# Fitting an antibody Fv to cytidine deaminase

The target is cytidine deaminase from Pseudomonadota, an enzyme that converts cytidine to uridine. The site comprises a helix near its N-terminus and, alongside it, a pair of strands joined by a short loop.

Target sequence: MDDKMTATLTQKALAARNNAYAPYSRFHVGAALITEDGQVFSGCNVENAAYPEGVCAEAGAISAMVAAGGSRKIASIMVAGKGPAPCLPCGGCRQKIREFATARTCVLVVDEDGALLFKDELHALLPSSFGPENLETGTEGKPA

Starting Fv: VH: QVQLVQSGAELKKPGASVKLSCKASGYTFTDYAISWVKQATGQGLEWIGEIIIMIDIPYYNEKFKGRATLTADKSTSTAYMELRSLRSEDSAVYFCARSDLLAGIPIWGTGTTVTVSS VL: DIQMTQSPSSLSASVGDRVTITCKASDHINDELAWYQQKPGQAPRLLISGASRLATGVPSRFSGSGTGKDYTLTISSLQPEDFATYYCQQYYVYPDTFGGGTKVEIK

The two are predicted to dock like this:
Amino acid sequence: MDDKMTATLTQKALAARNNAYAPYSRFHVGAALITEDGQVFSGCNVENAAYPEGVCAEAGAISAMVAAGGSRKIASIMVAGKGPAPCLPCGGCRQKIREFATARTCVLVVDEDGALLFKDELHALLPSSFGPENLETGTEGKPA
Amino acid sequence: QVQLVQSGAELKKPGASVKLSCKASGYTFTDYAISWVKQATGQGLEWIGEIIIMIDIPYYNEKFKGRATLTADKSTSTAYMELRSLRSEDSAVYFCARSDLLAGIPIWGTGTTVTVSS
Amino acid sequence: DIQMTQSPSSLSASVGDRVTITCKASDHINDELAWYQQKPGQAPRLLISGASRLATGVPSRFSGSGTGKDYTLTISSLQPEDFATYYCQQYYVYPDTFGGGTKVEIK
Repeated sequence: MDDKMTATLTQKALAARNNAYAPYSRFHVGAALITEDGQVFSGCNVENAAYPEGVCAEAGAISAMVAAGGSRKIASIMVAGKGPAPCLPCGGCRQKIREFATARTCVLVVDEDGALLFKDELHALLPSSFGPENLETGTEGKPA
Repeated sequence: QVQLVQSGAELKKPGASVKLSCKASGYTFTDYAISWVKQATGQGLEWIGEIIIMIDIPYYNEKFKGRATLTADKSTSTAYMELRSLRSEDSAVYFCARSDLLAGIPIWGTGTTVTVSS
Repeated sequence: DIQMTQSPSSLSASVGDRVTITCKASDHINDELAWYQQKPGQAPRLLISGASRLATGVPSRFSGSGTGKDYTLTISSLQPEDFATYYCQQYYVYPDTFGGGTKVEIK
């Protein structure tokens, strides 16, 4: 991913982070993803008084992507949170990203000032993962 | 309404510097980048650079690196371009623009004419 | 840097004509291409982004096509107000680069 795309996702993730609803943790997270067809979607964490009902920033960005009706293949996803430790996606969010990932899907993390803290492929963060191909039977999708 | 209002015309001598301003209104200033584009009389468009307002990081066309400085003041929603060591070939109209990195440049300022003559 | 080669540099056409303008990138730009219209003394106006997505308020006689390195702006029925210079721009990688422009003159 080139410098221009990194700058774009950084700005969108930080803008989304500024709108996060995090009254319980006070930990604000934003995310921005780009699809393989070049569309960008963002989201932020939305906490809930019933803690298990909170929504991560990555899920918010994914929901926006799917709602738009275009490509569902994530090329890269940027997460913005407070440093100095990188605000990596949690295991559940890694699995949510995996549903729409390719072999090359990249995860990036920036701090509140836009400094890059982490970059790797989703495959490295979630090795040997369960995916849509595990639900294929080999008999569906035969000649129409 | 989204507007970019640029500073007035400048007359400069070779070797001088100029600092142009671009005041944004009608949107959240930190949510977008500001690009700067040069157009010499009768010539095409040339991208100088852009500044990502949220993170205060500029990116430059190498042709202008070392002479151009892009800055922004979030408190006044104003972007600036300073061009140093002016030459006669720097005579041009300079546009600021709100860039949408995903959709090109939908919003343009009115331009500032800079004339460099001895 | 990605060079944008635009052709023709000028053309003359009559009201009602179909006009095509081409833009060739020196490398793949992933359809991150915009078209602009500029009239004398004015700022450029965005017509098309994403190679084919019509900008808000732009008449439907304007359309864009192409992929990879080769892109086309089409004006299906030229109107008197379409007299202008047209530019393509790639915004895929830094630095952004523009084509040299195409001046469209009404006969």

Structures and outcomes here are all computed: a prediction model's rating of the interface decides each result, with no assay involved. Numbering is sequential along each chain. Antibody residues are marked VH or VL, and unmarked residues belong to the target. Each trial is built on the current lead and compared with it.

## CDR-H2 against the helix

Trial 1 changes VH Ile52 to Phe and VH Ile53 to Pro. The first rests against Gln11, while the second has no consistent target contact. Predicted binding is sharply reduced, and the model cannot place the Fv reliably. Proline may distort the loop, but this trial cannot separate the substitutions.

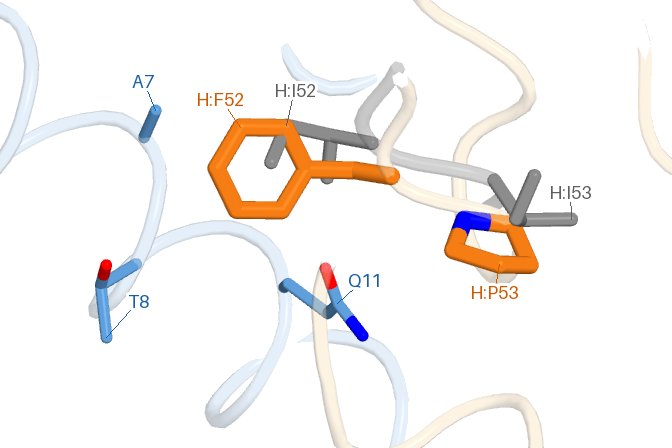
VH Ile52 to Phe and VH Ile53 to Pro, with old side chains gray, new ones orange, and target Ala7, Thr8 and Gln11 blue. Here and below, any dashes link polar atoms that lie close in one sampled model; the text counts only contacts that most of the models share.

Trial 2 takes VH Ile55, which lies against Thr10 and Asp113, to Lys. Computed binding goes far down, with no dependable pose. The nearby aspartate might seem to invite a positive charge, but nonpolar packing probably matters more.

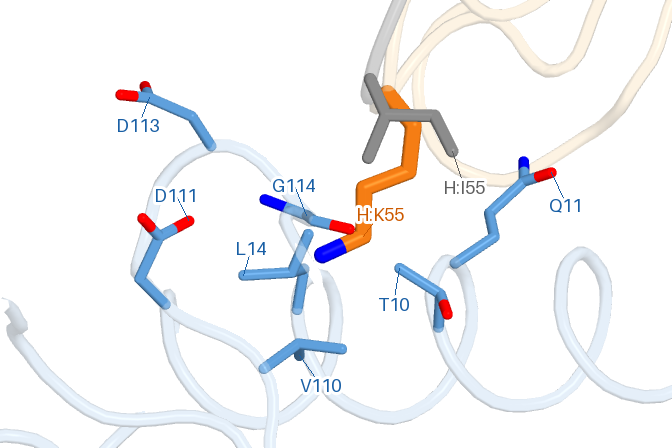
VH Ile55 to Lys, overlaid on the earlier pose, near Thr10, Gln11, Leu14 and Asp113.

## CDR-H3 between helix and strands

Trial 3 changes VH Leu101 to Phe and VH Leu102 to Asn. Both leucines touch Thr8, and the second also reaches Lys12 and Val40. Predicted binding is greatly improved, and this becomes the current lead. VH Phe101 spans Lys4, Thr8, Ile34 and Val40, while VH Asn102 meets Gln39 and Val40 and hydrogen-bonds to the Val40 backbone. Broader packing, an amide suited to a strand edge, or both could explain the gain.

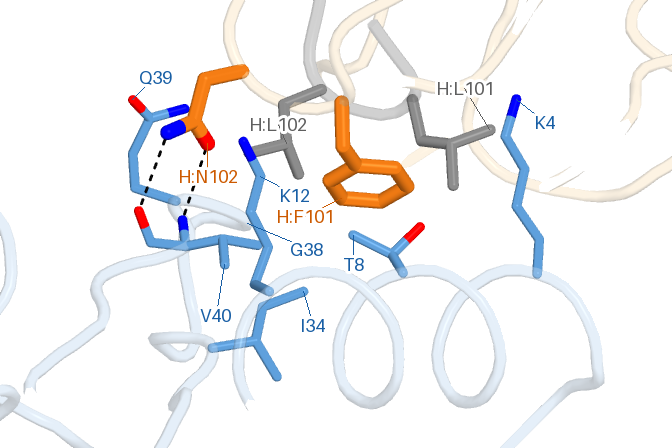
VH Leu101 to Phe and VH Leu102 to Asn, with Lys4, Thr8, Ile34, Gln39 and Val40.

Trial 4 changes that VH Asn102 to Phe, along with VL Asn30 to Lys. The asparagines hydrogen-bond to the backbones of Val40 and Glu36, respectively. By the model, the variant is less likely to bind. VH Phe102 moves to Lys4, Met5 and Ile34, VH Phe101 trades Lys4 and Ile34 for Gln11, and VL Lys30 finds no stable partner. Losing the backbone bonds plausibly outweighs the new contacts.

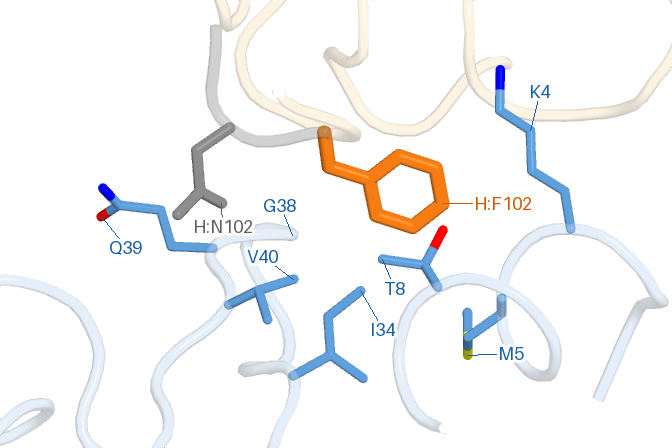
VH Asn102 to Phe, with Lys4, Met5, Ile34 and Val40.

## The heavy and light loops around CDR-H3

Trial 5 pairs VH Ile55 to Trp with VL Arg53 to Lys. The isoleucine sits on Thr10, and the arginine grazes Gln39. Computed binding drops steeply, and no reliable pose emerges. The indole may be too bulky, though the light-chain substitution could contribute.

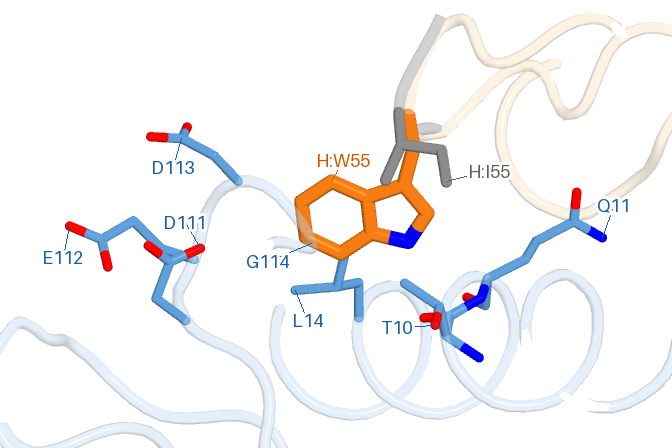
VH Ile55 to Trp, overlaid on the earlier pose, near Thr10, Gln11, Leu14 and Asp113.

Trial 6 changes VH Ile52 to Phe and VL Tyr94 to Phe. The isoleucine now contacts Ala7 and Gln11, the tyrosine Asp3 and Lys4. Predicted binding is improved, and both substitutions are kept. VH Phe52 adds Thr8 to its contacts, and VL Phe94 retains the tyrosine's partners. Nearby, VH Met54 gains a backbone hydrogen bond with Gln11, while VH Ile55 leaves Thr10. The new ring may cover the helix better, although either substitution could be responsible. Proline now looks the likelier problem in trial 1.

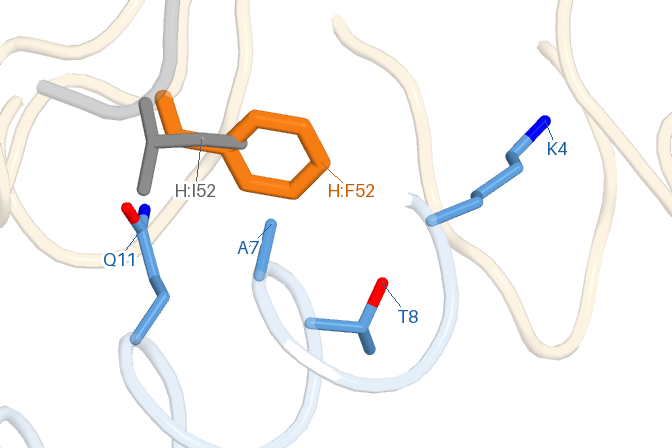
VH Ile52 to Phe, with Lys4, Ala7, Thr8 and Gln11.

Trial 7 changes VH Tyr32 to His and VH Ile53 to Pro. In the current lead, both make backbone hydrogen bonds with Gln11. The model finds this variant far less likely to bind and cannot settle its position. Proline removes a backbone NH and restricts the loop, which could explain both trials containing it, though the histidine is not cleared.

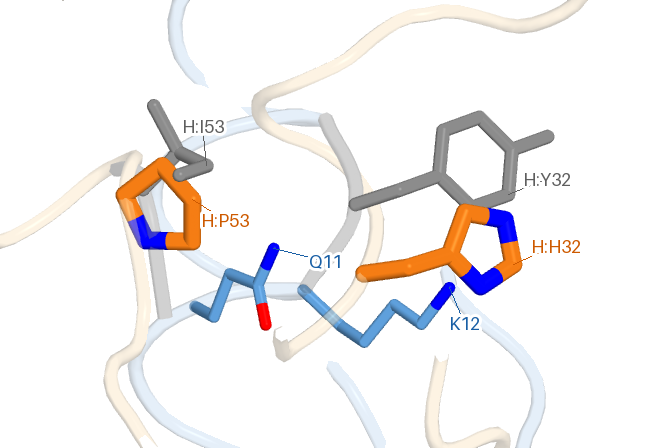
VH Tyr32 to His and VH Ile53 to Pro, with Gln11 and Lys12.

Trial 8 changes only VL Tyr91 to Leu, at a residue with a backbone hydrogen bond to Lys4. Computed binding goes up, and the leucine joins the current lead. That bond persists, while contacts shift elsewhere: VH Ile55 regains Thr10 and engages Gln11, and VH Phe101 gives up Lys4, Ile34 and Val40. The local contact does not explain the gain. Perhaps the smaller side chain lets the Fv settle differently on the helix.

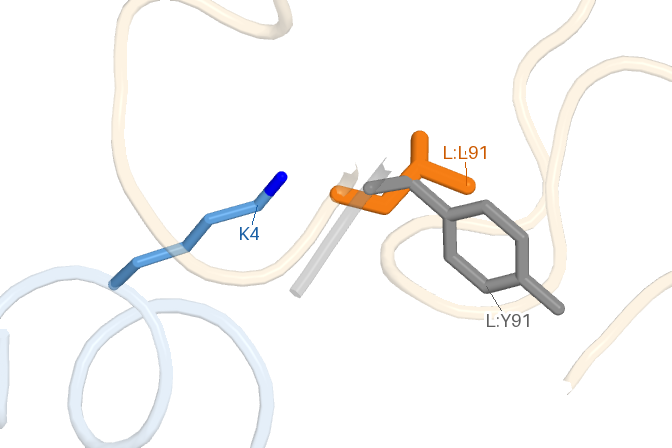
VL Tyr91 to Leu beside Lys4.

Trial 9 changes VH Tyr32 to Asn and VH Phe52 to Leu. The tyrosine now only brushes Gln11, whereas the phenylalanine covers Ala7, Thr8 and Gln11. Predicted binding is greatly reduced. VH Asn32 still brushes Gln11, but VH Leu52 misses Thr8, as isoleucine did, and VL Arg53 loses its packing against Gln39. This suggests that the ring's reach matters, although the tyrosine may also support the loops.

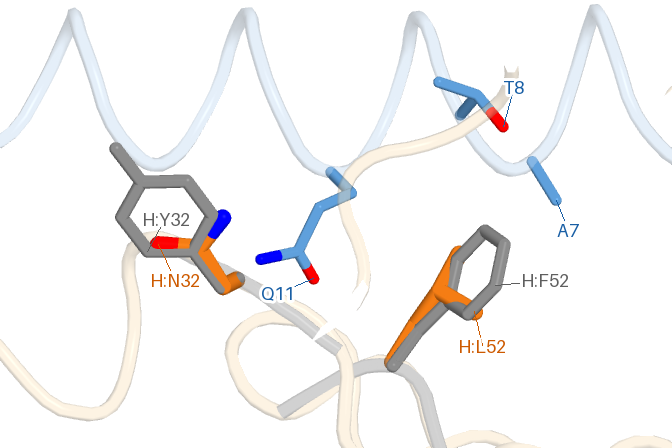
VH Phe52 to Leu and VH Tyr32 to Asn, with Ala7, Thr8 and Gln11.

## CDR-L1 and the CDR3 loops

Trial 10 changes VL Asp27 to Asn and VL Asn30 to His. The former has no regular target partner, and the latter just reaches Glu36. Predicted binding is essentially unchanged, so the current lead stays. Neither new residue holds a contact, as might be expected at the rim of the site.

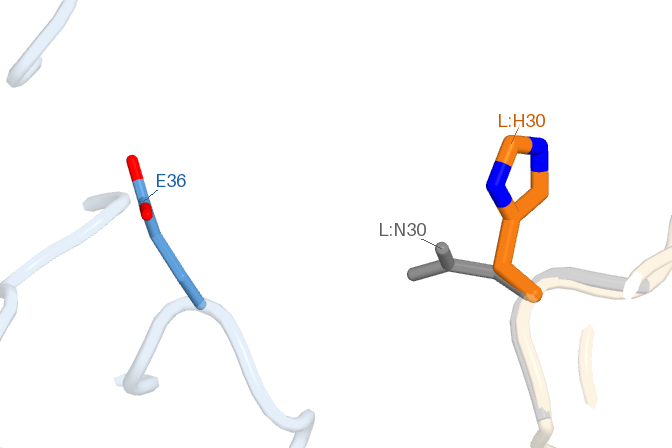
VL Asn30 to His near Glu36.

Trial 11 combines VH Phe101 to Pro with VL Tyr92 to Leu. The phenylalanine lies across Thr8, Gln11 and Lys12, and the tyrosine skims Lys4. Computed binding holds about level, and neither substitution is kept. VH Pro101 contacts Thr8 and Val40, and VL Leu92 lightly touches Asp2 and Lys4. CDR-H1 and CDR-H2 gain some helix contacts and lose others. A compact nonpolar residue that still meets Thr8 can apparently stand in for the aromatic ring.

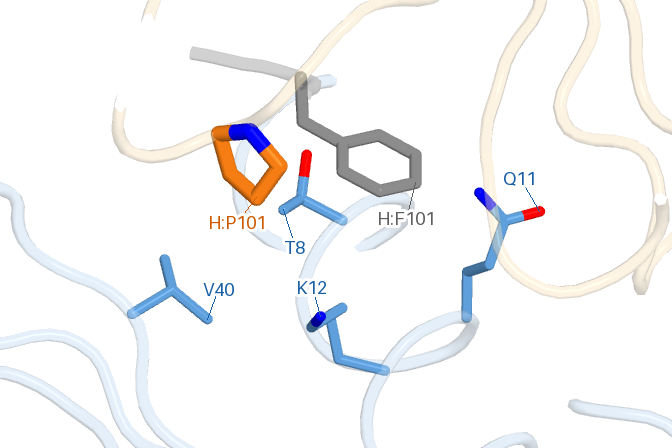
VH Phe101 to Pro, with Thr8, Gln11, Lys12 and Val40.

Trial 12 repeats VL Tyr92 to Leu, now with VL Asp96 to Phe. Where the tyrosine merely skims Lys4, the aspartate forms a salt bridge with it. Predicted binding is severely reduced, leaving no trustworthy pose. Since the leucine is tolerated in trial 11, the likely cause is replacing the lysine's charge partner with a bulky nonpolar ring.

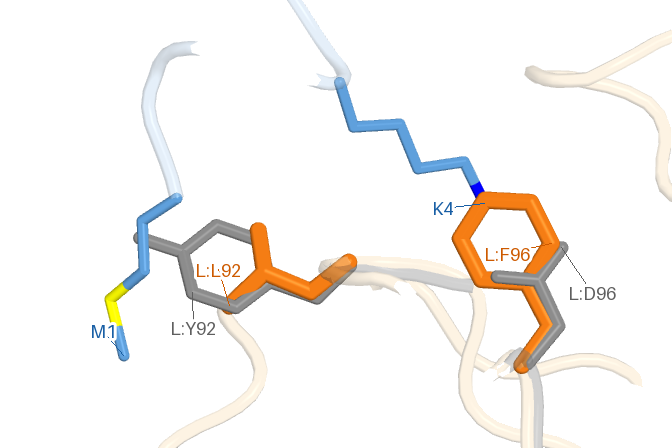
VL Tyr92 to Leu and VL Asp96 to Phe, overlaid on the earlier pose, with Met1 and Lys4.

## Along the helix face

Trial 13 changes VH Ile55 to Ala and VL Arg53 to Tyr. The isoleucine packs against Thr10 and Gln11 and has a backbone hydrogen bond with Gln11. The arginine rests on Gln39 and hydrogen-bonds to it. Computed binding falls a long way. VH Ala55 keeps only the backbone bond, VL Tyr53 has no lasting contact, and the salt bridge from VH Asp100 to Lys12 disappears. Alanine seems too short to pack here, but the lost polar contacts could matter as much.

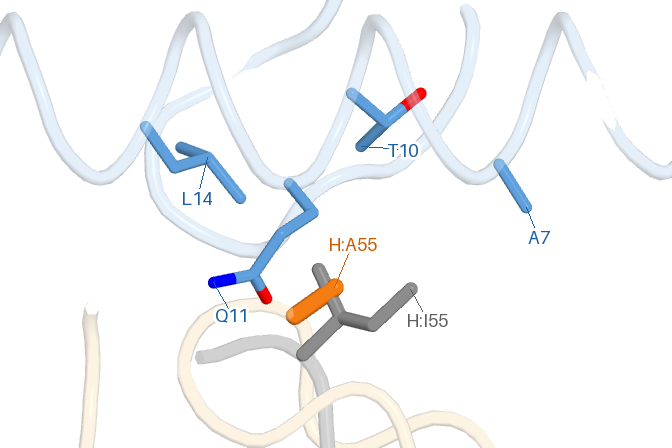
VH Ile55 to Ala, with Ala7, Thr10, Gln11 and Leu14.

Trial 14 changes VH Phe101 to Asn and VL Phe94 to Trp. The first ring covers Thr8, Gln11 and Lys12, and the second leans on Lys4. The variant is much less likely to bind, by the model. VH Asn101 contacts Gln39 and Val40 instead of the helix, and VL Trp94 spreads over Asp3, Lys4 and Ala7. VH Ile55 loses its helix packing, and VH Asn102 loses its backbone partner, which in the current lead is Gly38. Either the added polarity or the added bulk could unseat the Fv.

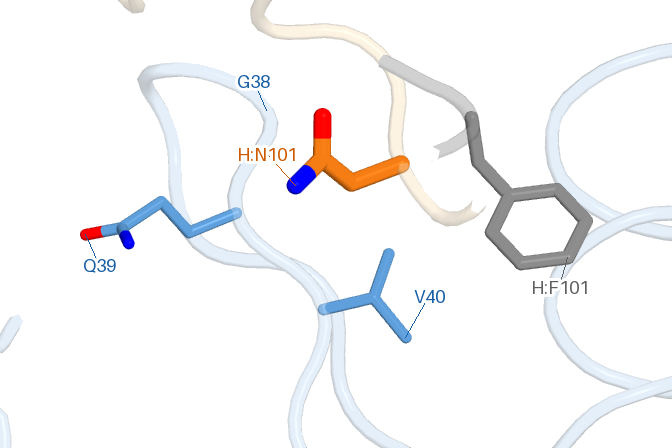
VH Phe101 to Asn, with the earlier binder overlaid on the new pose, near Gly38, Gln39 and Val40.

Trial 15 changes VH Tyr59 to Val and VL Tyr92 to Trp. These tyrosines make only glancing contact with Ala7 and Lys4, respectively. Predicted binding is strongly reduced, and the model offers no reliable placement. Such light contacts do not explain the loss, though crowding or altered loop support might.

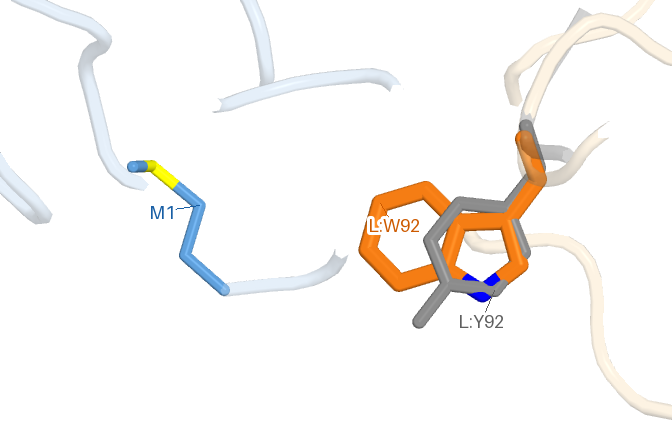
VL Tyr92 to Trp near Met1.

Trial 16 returns VL Phe94, which leans on Lys4, to Tyr. Computed binding goes down. The tyrosine still meets Lys4, but VH Ile55 no longer packs against Thr10 and Gln11. Only a hydroxyl has been added, so it probably shifts how the Fv sits. This suggests that VL Phe94 contributes to the gain in trial 6.

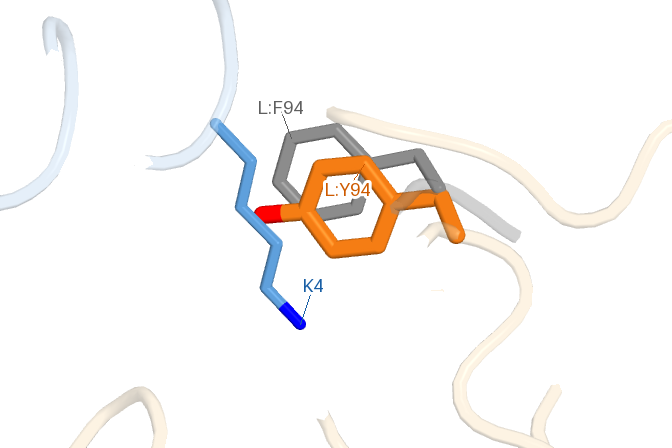
VL Phe94 to Tyr beside Lys4.

## The whole interface

The best design is the one from trial 8, with predicted binding greatly improved over the start and a confidently modelled interface. It carries VH Ile52 to Phe, VH Leu101 to Phe, VH Leu102 to Asn, VL Tyr91 to Leu and VL Tyr94 to Phe.

Final Fv: VH: QVQLVQSGAELKKPGASVKLSCKASGYTFTDYAISWVKQATGQGLEWIGEIFIMIDIPYYNEKFKGRATLTADKSTSTAYMELRSLRSEDSAVYFCARSDFNAGIPIWGTGTTVTVSS VL: DIQMTQSPSSLSASVGDRVTITCKASDHINDELAWYQQKPGQAPRLLISGASRLATGVPSRFSGSGTGKDYTLTISSLQPEDFATYYCQQLYVFPDTFGGGTKVEIK

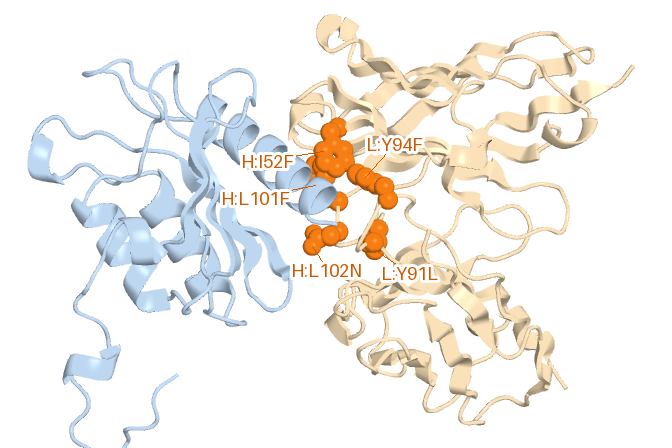
The final complex, with the target pale blue, the binder pale orange, and side chains that differ from the start as orange spheres.

The predictions favor closely fitted nonpolar side chains along the helix: phenylalanine at VH 52 over Ala7, Thr8 and Gln11, isoleucine at VH 55 against Thr10, and phenylalanine at VL 94 against Lys4. VH 101 appears to need a nonpolar contact with Thr8, from phenylalanine or proline, and VL 91 does better as leucine than as tyrosine. VH Met54, never varied, covers Leu14 and Ala15.

They also favor keeping the polar contacts around that patch. Gln11 takes backbone hydrogen bonds from CDR-H1 and CDR-H2, and the acidic VL Asp96 and VH Asp100 pair with Lys4 and Lys12. On the strand, VH Asn102 bonds to the Gly38 backbone and VL Arg53 to Gln39.

The clearest things to avoid are lysine at VH 55 and tyrosine at VL 94, each tested alone. With less certainty, because they come from paired substitutions, the predictions also disfavor proline at VH 53, leucine at VH 52, a much larger or smaller residue at VH 55, asparagine at VH 101, tryptophan at VL 92 or VL 94, and aromatic rings in place of VH Asn102, VL Arg53 or VL Asp96.